Shaping a minibinder against a nucleoside phosphorylase domain

The target, a nucleoside phosphorylase domain-containing protein from Acetobacteraceae, has this sequence: MTGHLGLSGLGVVVGLKAEAKLARRLFPAALVGISGATRAGADRAVSGLVAQGATRLLSFGLAAGLDPALHPGDLLVPDAILVDGRHLATDPSLRSLLGPGATGPLLHSDVLVASSAAKADLLARTGCRSLDMESGPVALAAEAAGLPFAVLRAVCDPAERTLPPAACIALQPDGTLQIVNLSRSILRQPSQIAALLALGRDASRAKTALLKSRTGSLDY

The starting binder, 85 residues long, is: MSLVVLVLFVVIAVLYQAFDYDEEDFEELEDEIEEMFEGDEEEFEEFKEYAKAFLEFAEENEDIDDIDEFLEEQLDDIRRRLRRR

Backbone model:
Amino acid sequence: MTGHLGLSGLGVVVGLKAEAKLARRLFPAALVGISGATRAGADRAVSGLVAQGATRLLSFGLAAGLDPALHPGDLLVPDAILVDGRHLATDPSLRSLLGPGATGPLLHSDVLVASSAAKADLLARTGCRSLDMESGPVALAAEAAGLPFAVLRAVCDPAERTLPPAACIALQPDGTLQIVNLSRSILRQPSQIAALLALGRDASRAKTALLKSRTGSLDY
Amino acid sequence: MSLVVLVLFVVIAVLYQAFDYDEEDFEELEDEIEEMFEGDEEEFEEFKEYAKAFLEFAEENEDIDDIDEFLEEQLDDIRRRLRRR
């Protein structure tokens, strides 16, 4: 498998089962762990990957943009993760194997950041260009294990978007689908439909960008 | 056709686009979805036709623009039928 020589021993951590399907398509030789977007889940996922022989770790999935210059579908290969007030550097060698993407720090958030105003404040306070709910705990677990790590994500939620209330329901970190509560929120306020469809399209653009980022890697 | 059909179809489309929700995931939640139609089996079957058609089309096609076009066509069809009620 000449296309994957530089990615030997890769363990990929995703937040959700659906992201695991995408990760397996992009990194067919990699081990995949699911964190459920929690700190305890990230610790368990990393421990499991190490036990299975992973020697390098990747946080993979979608992200929010904080920098207005980042648009849906833009790839992110951050050079650092800001978590618990610390900047944890990503591995330069692993980053180079992931291909081009926007650099700059990614902010870890334990909570969903829904409003464009909150995103602008976070950019101003932290200098982080992007944000997710998953990479911080993976970075901390990789540091504890002494393993190199990196992040590959794509923007699905741009800086200017304020998430409608239904999107905040759908993005519950425990991975439980709350379809009734989601549907009731939309029924109470159907004006959310256009914003939700736009978010869905942007998520599709982000996933397509991730798939295309690996087009030059051939598996024999 | 009621607003419930439109809303649940939007939910399915967004869950597919954001979370890679597929027909297997839909089948696991079918009973919860059916309860939202409050015994209106005809509306539930109409919703299922839209949901399964979209999920099948999305699974068979790789072009995001083609999937978006199909989704808009189905949304337009649902909106037209809502106005006929």

The site is mostly helical. The binder's first helix lies along a hydrophobic stretch of the target that includes I179, L182, I186, L187, I193, L196 and L197, while its second and fourth helices touch the flanks. The target's K21, R201 and K207 add positive charge nearby. All structures and effects on binding here come from computation, and none is measured.

The first candidate carries I64P, in the binder's fourth helix. Should this mutation be made, recognition of the target is predicted to improve. Isoleucine rests against the target's S204 and R205, whereas proline meets T208, and the binder's E62 gains a salt bridge to the target's R25. Proline restricts the backbone, so it may settle this segment into a more useful position. This candidate becomes the current lead.

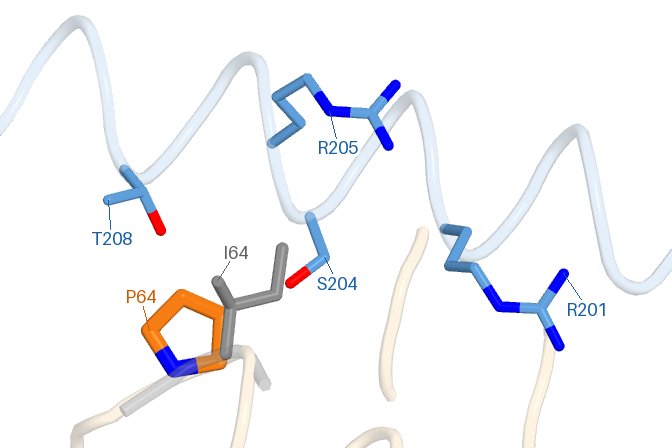
I64P beside target residues R201, S204, R205 and T208, with the old side chain gray, the new one orange and the target's residues blue. Each close-up shows one of several predicted models, with close polar atoms joined by dashes; the text goes by what most predictions agree on, which may be fewer bonds.

Once Q17H is introduced in the first helix, the modelled interaction weakens sharply. The binder's glutamine lies against the target's G200, and a backbone hydrogen bond links it to K207. With histidine, no reliable bound arrangement emerges. A rigid ring may fit poorly where a flexible chain lay close to the target helix.

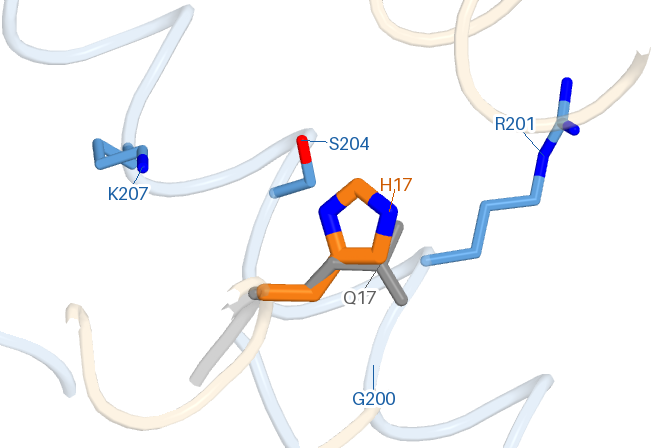
Q17H with target residues G200, R201, S204 and K207.

With V11L in place, the binder is predicted to match the current lead. Valine, in the first helix, touches the target's I179 and L182, and the longer leucine also reaches S183 and I186. There seems to be room for a larger hydrophobic group, but the wider contact brings no clear benefit, and valine stays.

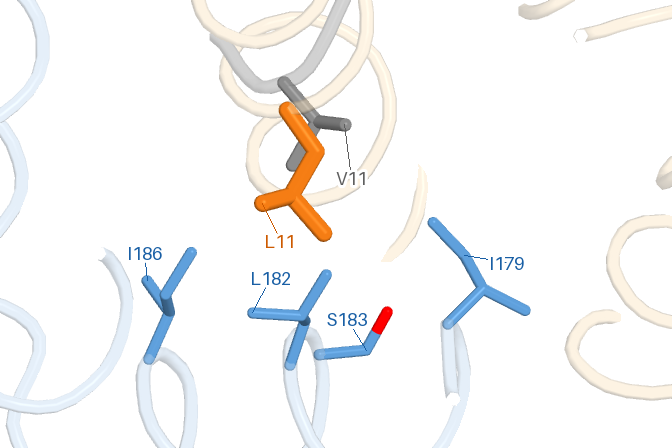
V11L with target residues I179, L182, S183 and I186.

With L71E, the binder appears in prediction to bind far less tightly. This fourth-helix leucine only grazes the target's L197, yet the glutamate variant has no dependable docked position. A charge may be costly beside that greasy surface, or leucine may help hold the binder's own helices together.

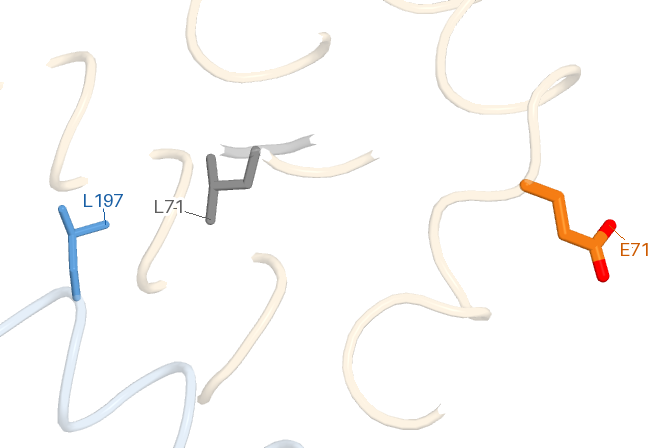
L71E near target residue L197, with the variant laid onto the earlier design's pose.

For the combination of L8V, V11T and D20E, predicted binding strength is much lower than for the current lead. Binder position 8 still only brushes the target's S183. Threonine keeps valine's contacts and hydrogen-bonds to S183, while glutamate, in the loop after the first helix, stays on the target's A18 and adds a salt bridge to K207. However, the binder's V14 loses the target's L197. New polar bonds may not repay lost hydrophobic packing, though no single mutation can be blamed.

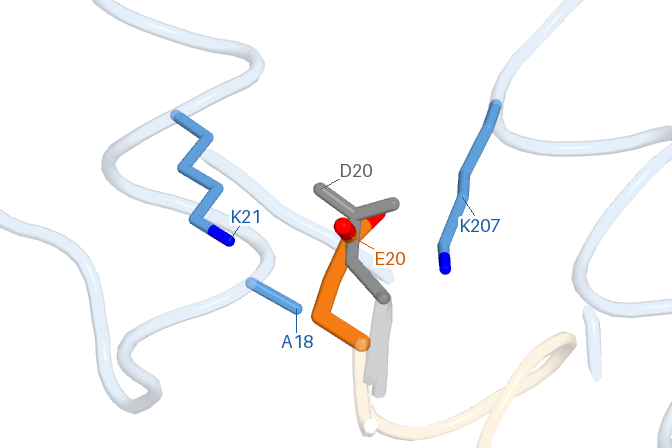
D20E with target residues A18, K21 and K207.

The computed binding call for L3F with L82I is no real change. Phenylalanine, at the start of the first helix, keeps leucine's contact with the target's L187 and adds P190. Binder position 82 stays clear of the target. The binder's A18 and F19 also gain contacts around the target's L199, yet the extra coverage does not displace the current lead.

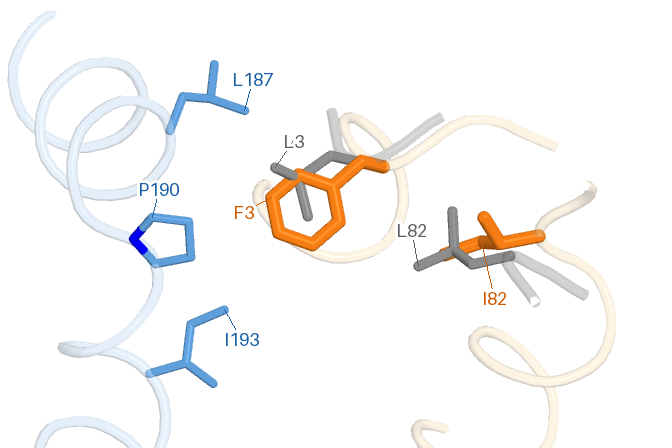
L3F and L82I, shown with target residues L187, P190 and I193.

Should D22E, I33V and L71A be made together, predicted recognition deteriorates greatly. The binder's loop residue 22 keeps its salt bridge to the target's K21, and second-helix residue 33 still touches I179. Alanine gives up leucine's light contact with the target's L197, which the binder's V14 also loses. Together with L71E, this suggests that position 71 needs hydrophobic bulk, although the alanine is not tested alone.

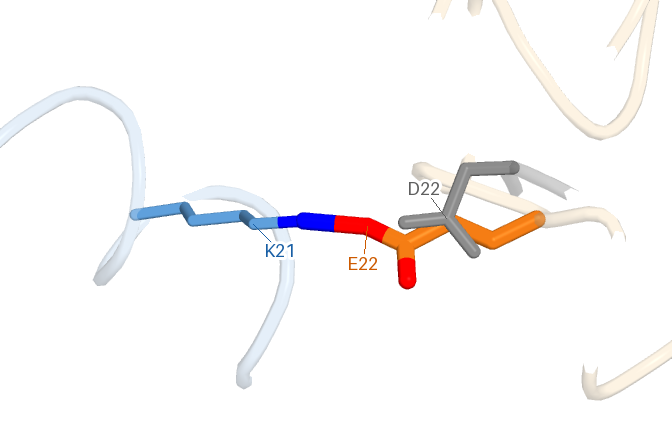
D22E with target residue K21.

Once Q17A, D20S and L29M are introduced, the computed interaction becomes much weaker. Alanine still meets the target's G200, but the backbone hydrogen bond to K207 disappears. Serine remains against the target's A18, and methionine, in the second helix, remains against I179. The binder's V14 again parts from the target's L197. The first helix may be seated less well, but the responsible mutation is uncertain.

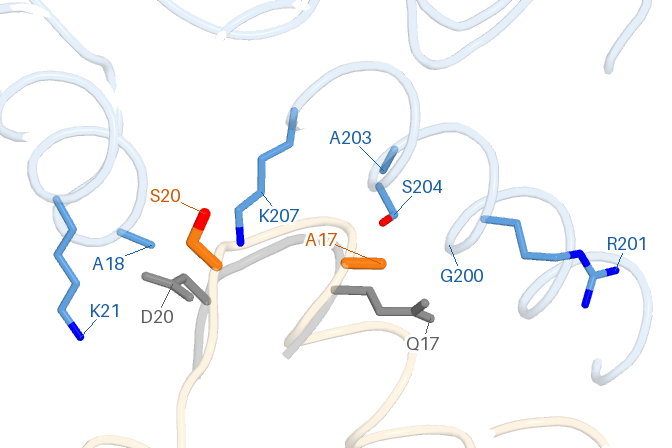
Q17A and D20S with target residues A18, K21, G200, R201, A203, S204 and K207.

With Q17W in place, the binder is predicted to underperform the current lead by a wide margin. Tryptophan spreads over the target's G200, R201 and S204, but the backbone bond to K207 is gone. The binder's V14 and L75 both lose the target's L197, although its L71 moves into contact with that residue. The bulky ring plausibly wedges the surfaces out of register.

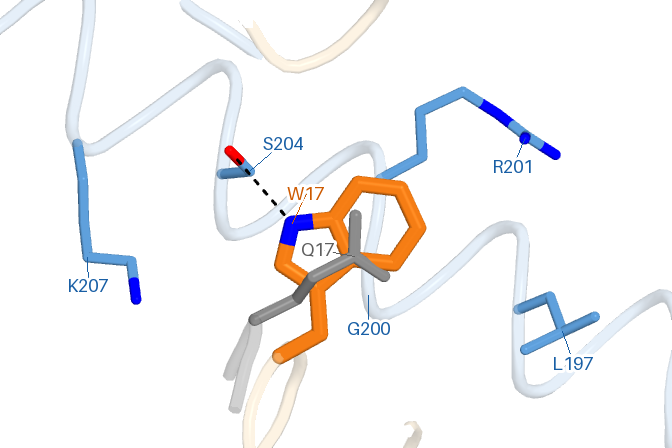
Q17W with target residues L197, G200, R201, S204 and K207.

With V4I, the modelled binder appears to bind about as tightly. Both side chains only skim the target's L187 from the first helix, so the extra carbon probably has little to do. The current lead is retained.

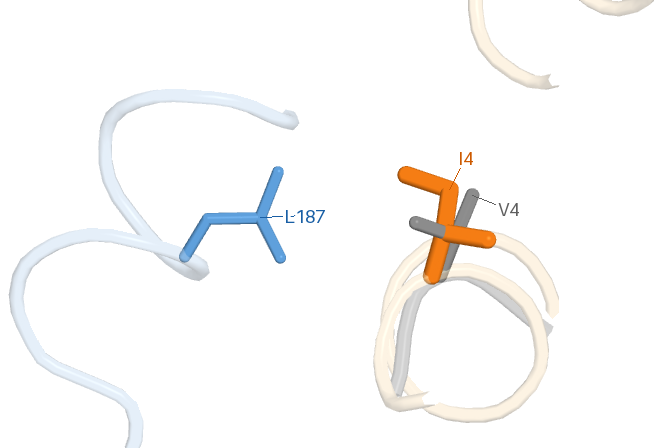
V4I with target residue L187.

For V7D with E62L, computed binding strength is far below that of the current lead. No trustworthy complex is obtained. The binder's V7 normally nestles among the target's S183, I186 and L187, where aspartate would bury a charge against mostly nonpolar neighbours. Leucine in the loop at binder position 62 cannot form glutamate's salt bridge to the target's R25. Either change could contribute.

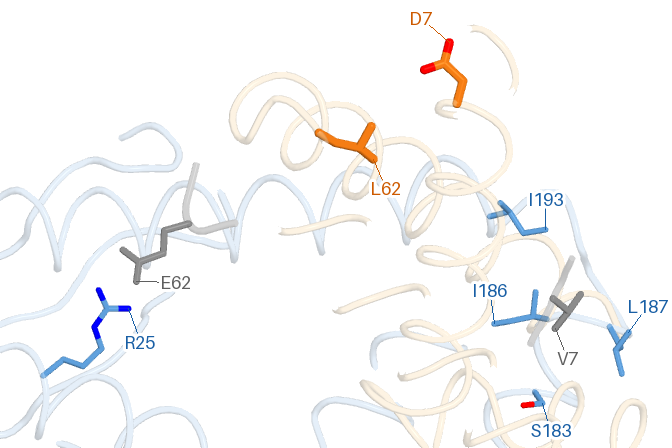
V7D and E62L with target residues R25, S183, I186, L187 and I193, the variant laid onto the earlier design's pose.

The predicted binding call for V11I, M36V and E43D together is a gain. Isoleucine shifts from valine's partners, the target's I179 and L182, to L182, S183 and I186. Valine at second-helix position 36 keeps methionine's contacts with the target's V180 and S183, and third-helix position 43 has no steady partner. The binder's E32 gains a hydrogen bond to the backbone of the target's I179, and its D20 meets K207, while its F19 leaves the target's A170. Since V11L reached similar residues without benefit, isoleucine cannot simply take the credit. All three mutations enter the current lead.

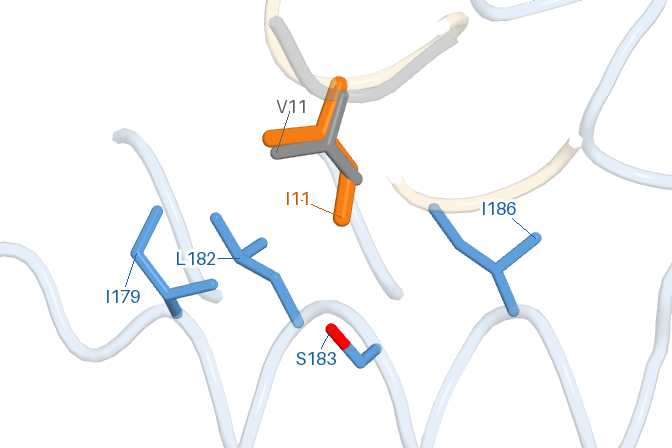
V11I with target residues I179, L182, S183 and I186.

Should Q17M and A18M be made, recognition is expected to improve. The binder's M17 keeps glutamine's contact with the target's G200 and the backbone bond to K207, and also lies against R201. Its A18 scarcely reached the target, whereas M18 packs into L171, L199 and A203. The binder's D68 also gains a salt bridge to the target's R201. Flexible, unbranched methionine may fit at 17 where rings do not, and seems to fill hydrophobic space at 18, though their shares cannot be separated. Both are carried forward.

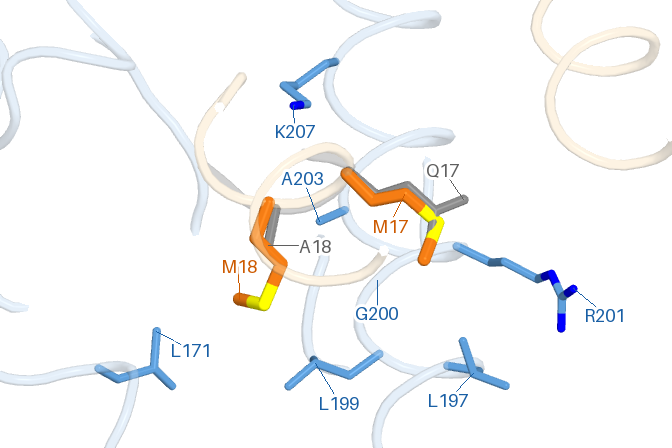
Q17M and A18M with target residues L171, L197, L199, G200, R201, A203 and K207.

Once L8F, E35D and E72A are introduced, the modelled interaction persists essentially unaltered. Phenylalanine presses on the target's I179 and S183, which leucine only grazed, and binder position 35 still has no steady partner. Alanine removes a salt bridge from the fourth helix to the target's R201. The binder's I11 and I33 gain the target's I179, while its V36 loses S183. These changes may cancel out, and none is kept.

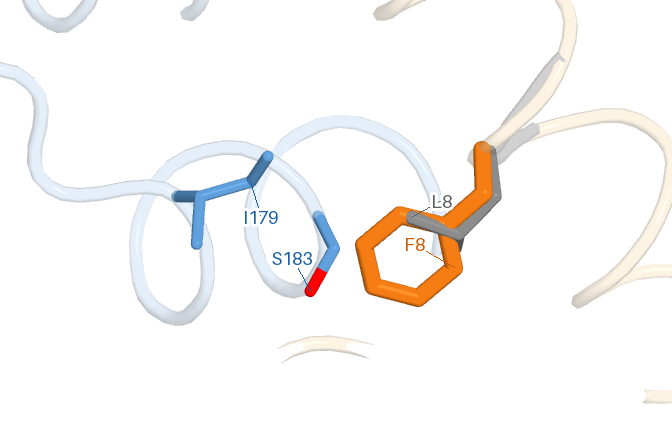
L8F with target residues I179 and S183.

With D20G in place, the binder is predicted to stay level with the current lead. Aspartate's salt bridge to the target's K207 vanishes, leaving glycine in faint contact. A backbone hydrogen bond from the binder's M18 to the target's K207 and a salt bridge from its E62 to the target's R25 may compensate. Aspartate is retained.

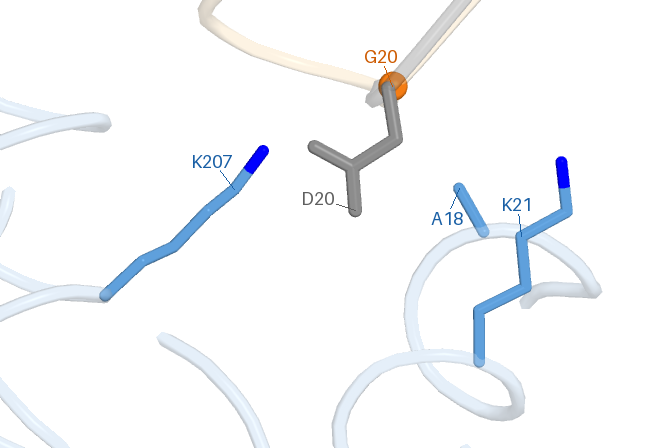
D20G with target residues A18, K21 and K207.

With L3M, L6T and L8Y, the binder appears in prediction to bind less tightly. Methionine trades the target's L187 for P190, and threonine hardly reaches I193, on which leucine rested. Tyrosine gains packing and a hydrogen bond with the target's S183, and the binder's F19 regains A170. Meanwhile the binder's V4, V36 and L75 lose the target's L187, S183 and L197, respectively. Thinner hydrophobic packing is a plausible cause, and the set is dropped.

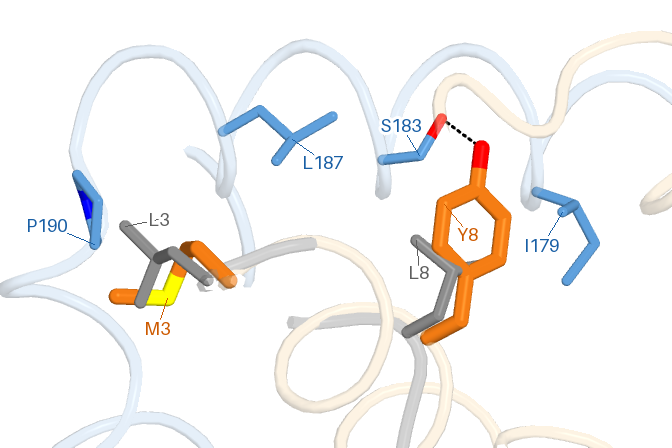
L3M and L8Y with target residues I179, S183, L187 and P190.

The best design overall carries V11I, Q17M, A18M, M36V, E43D and I64P. It is predicted to bind far better than the starting binder, with a confidently modelled interface. Its sequence is: MSLVVLVLFVIIAVLYMMFDYDEEDFEELEDEIEEVFEGDEEDFEEFKEYAKAFLEFAEENEDPDDIDEFLEEQLDDIRRRLRRR

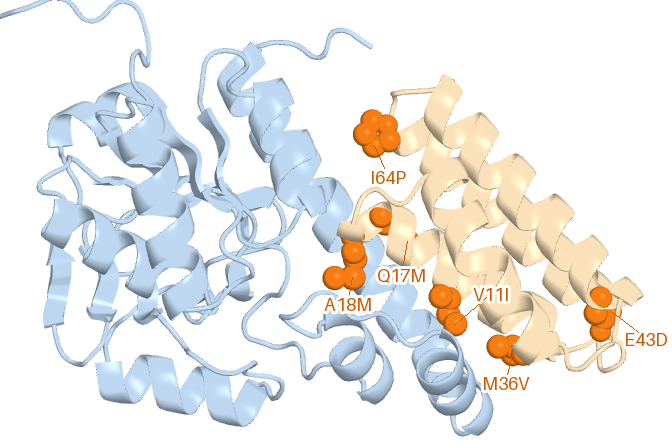
The whole final complex, with the target pale blue, the binder pale orange and the side chains that differ from the start as orange spheres.

For this target, the predictions favor a continuous hydrophobic face on the binder's first helix. Its L3, L6, V7, V10, I11, V14 and L15 cover the target from L177 to L197. Binder position 17 seems to suit a flexible, unbranched chain that preserves the backbone bond to the target's K207, and position 18 a long hydrophobic one reaching L171, L199 and A203. On the flanks, the models favor nonpolar binder residues at 29, 36, 71 and 75, proline at 64, and acidic residues facing the target's R201 and K207, although individual salt bridges look replaceable.

The predictions argue against rings at binder position 17, charge at 71 and probably at 7, and trading hydrophobic packing for polar bonds. Above all, they favor keeping the binder's V14 against the target's L197, a contact whose loss repeatedly accompanies large drops in predicted binding.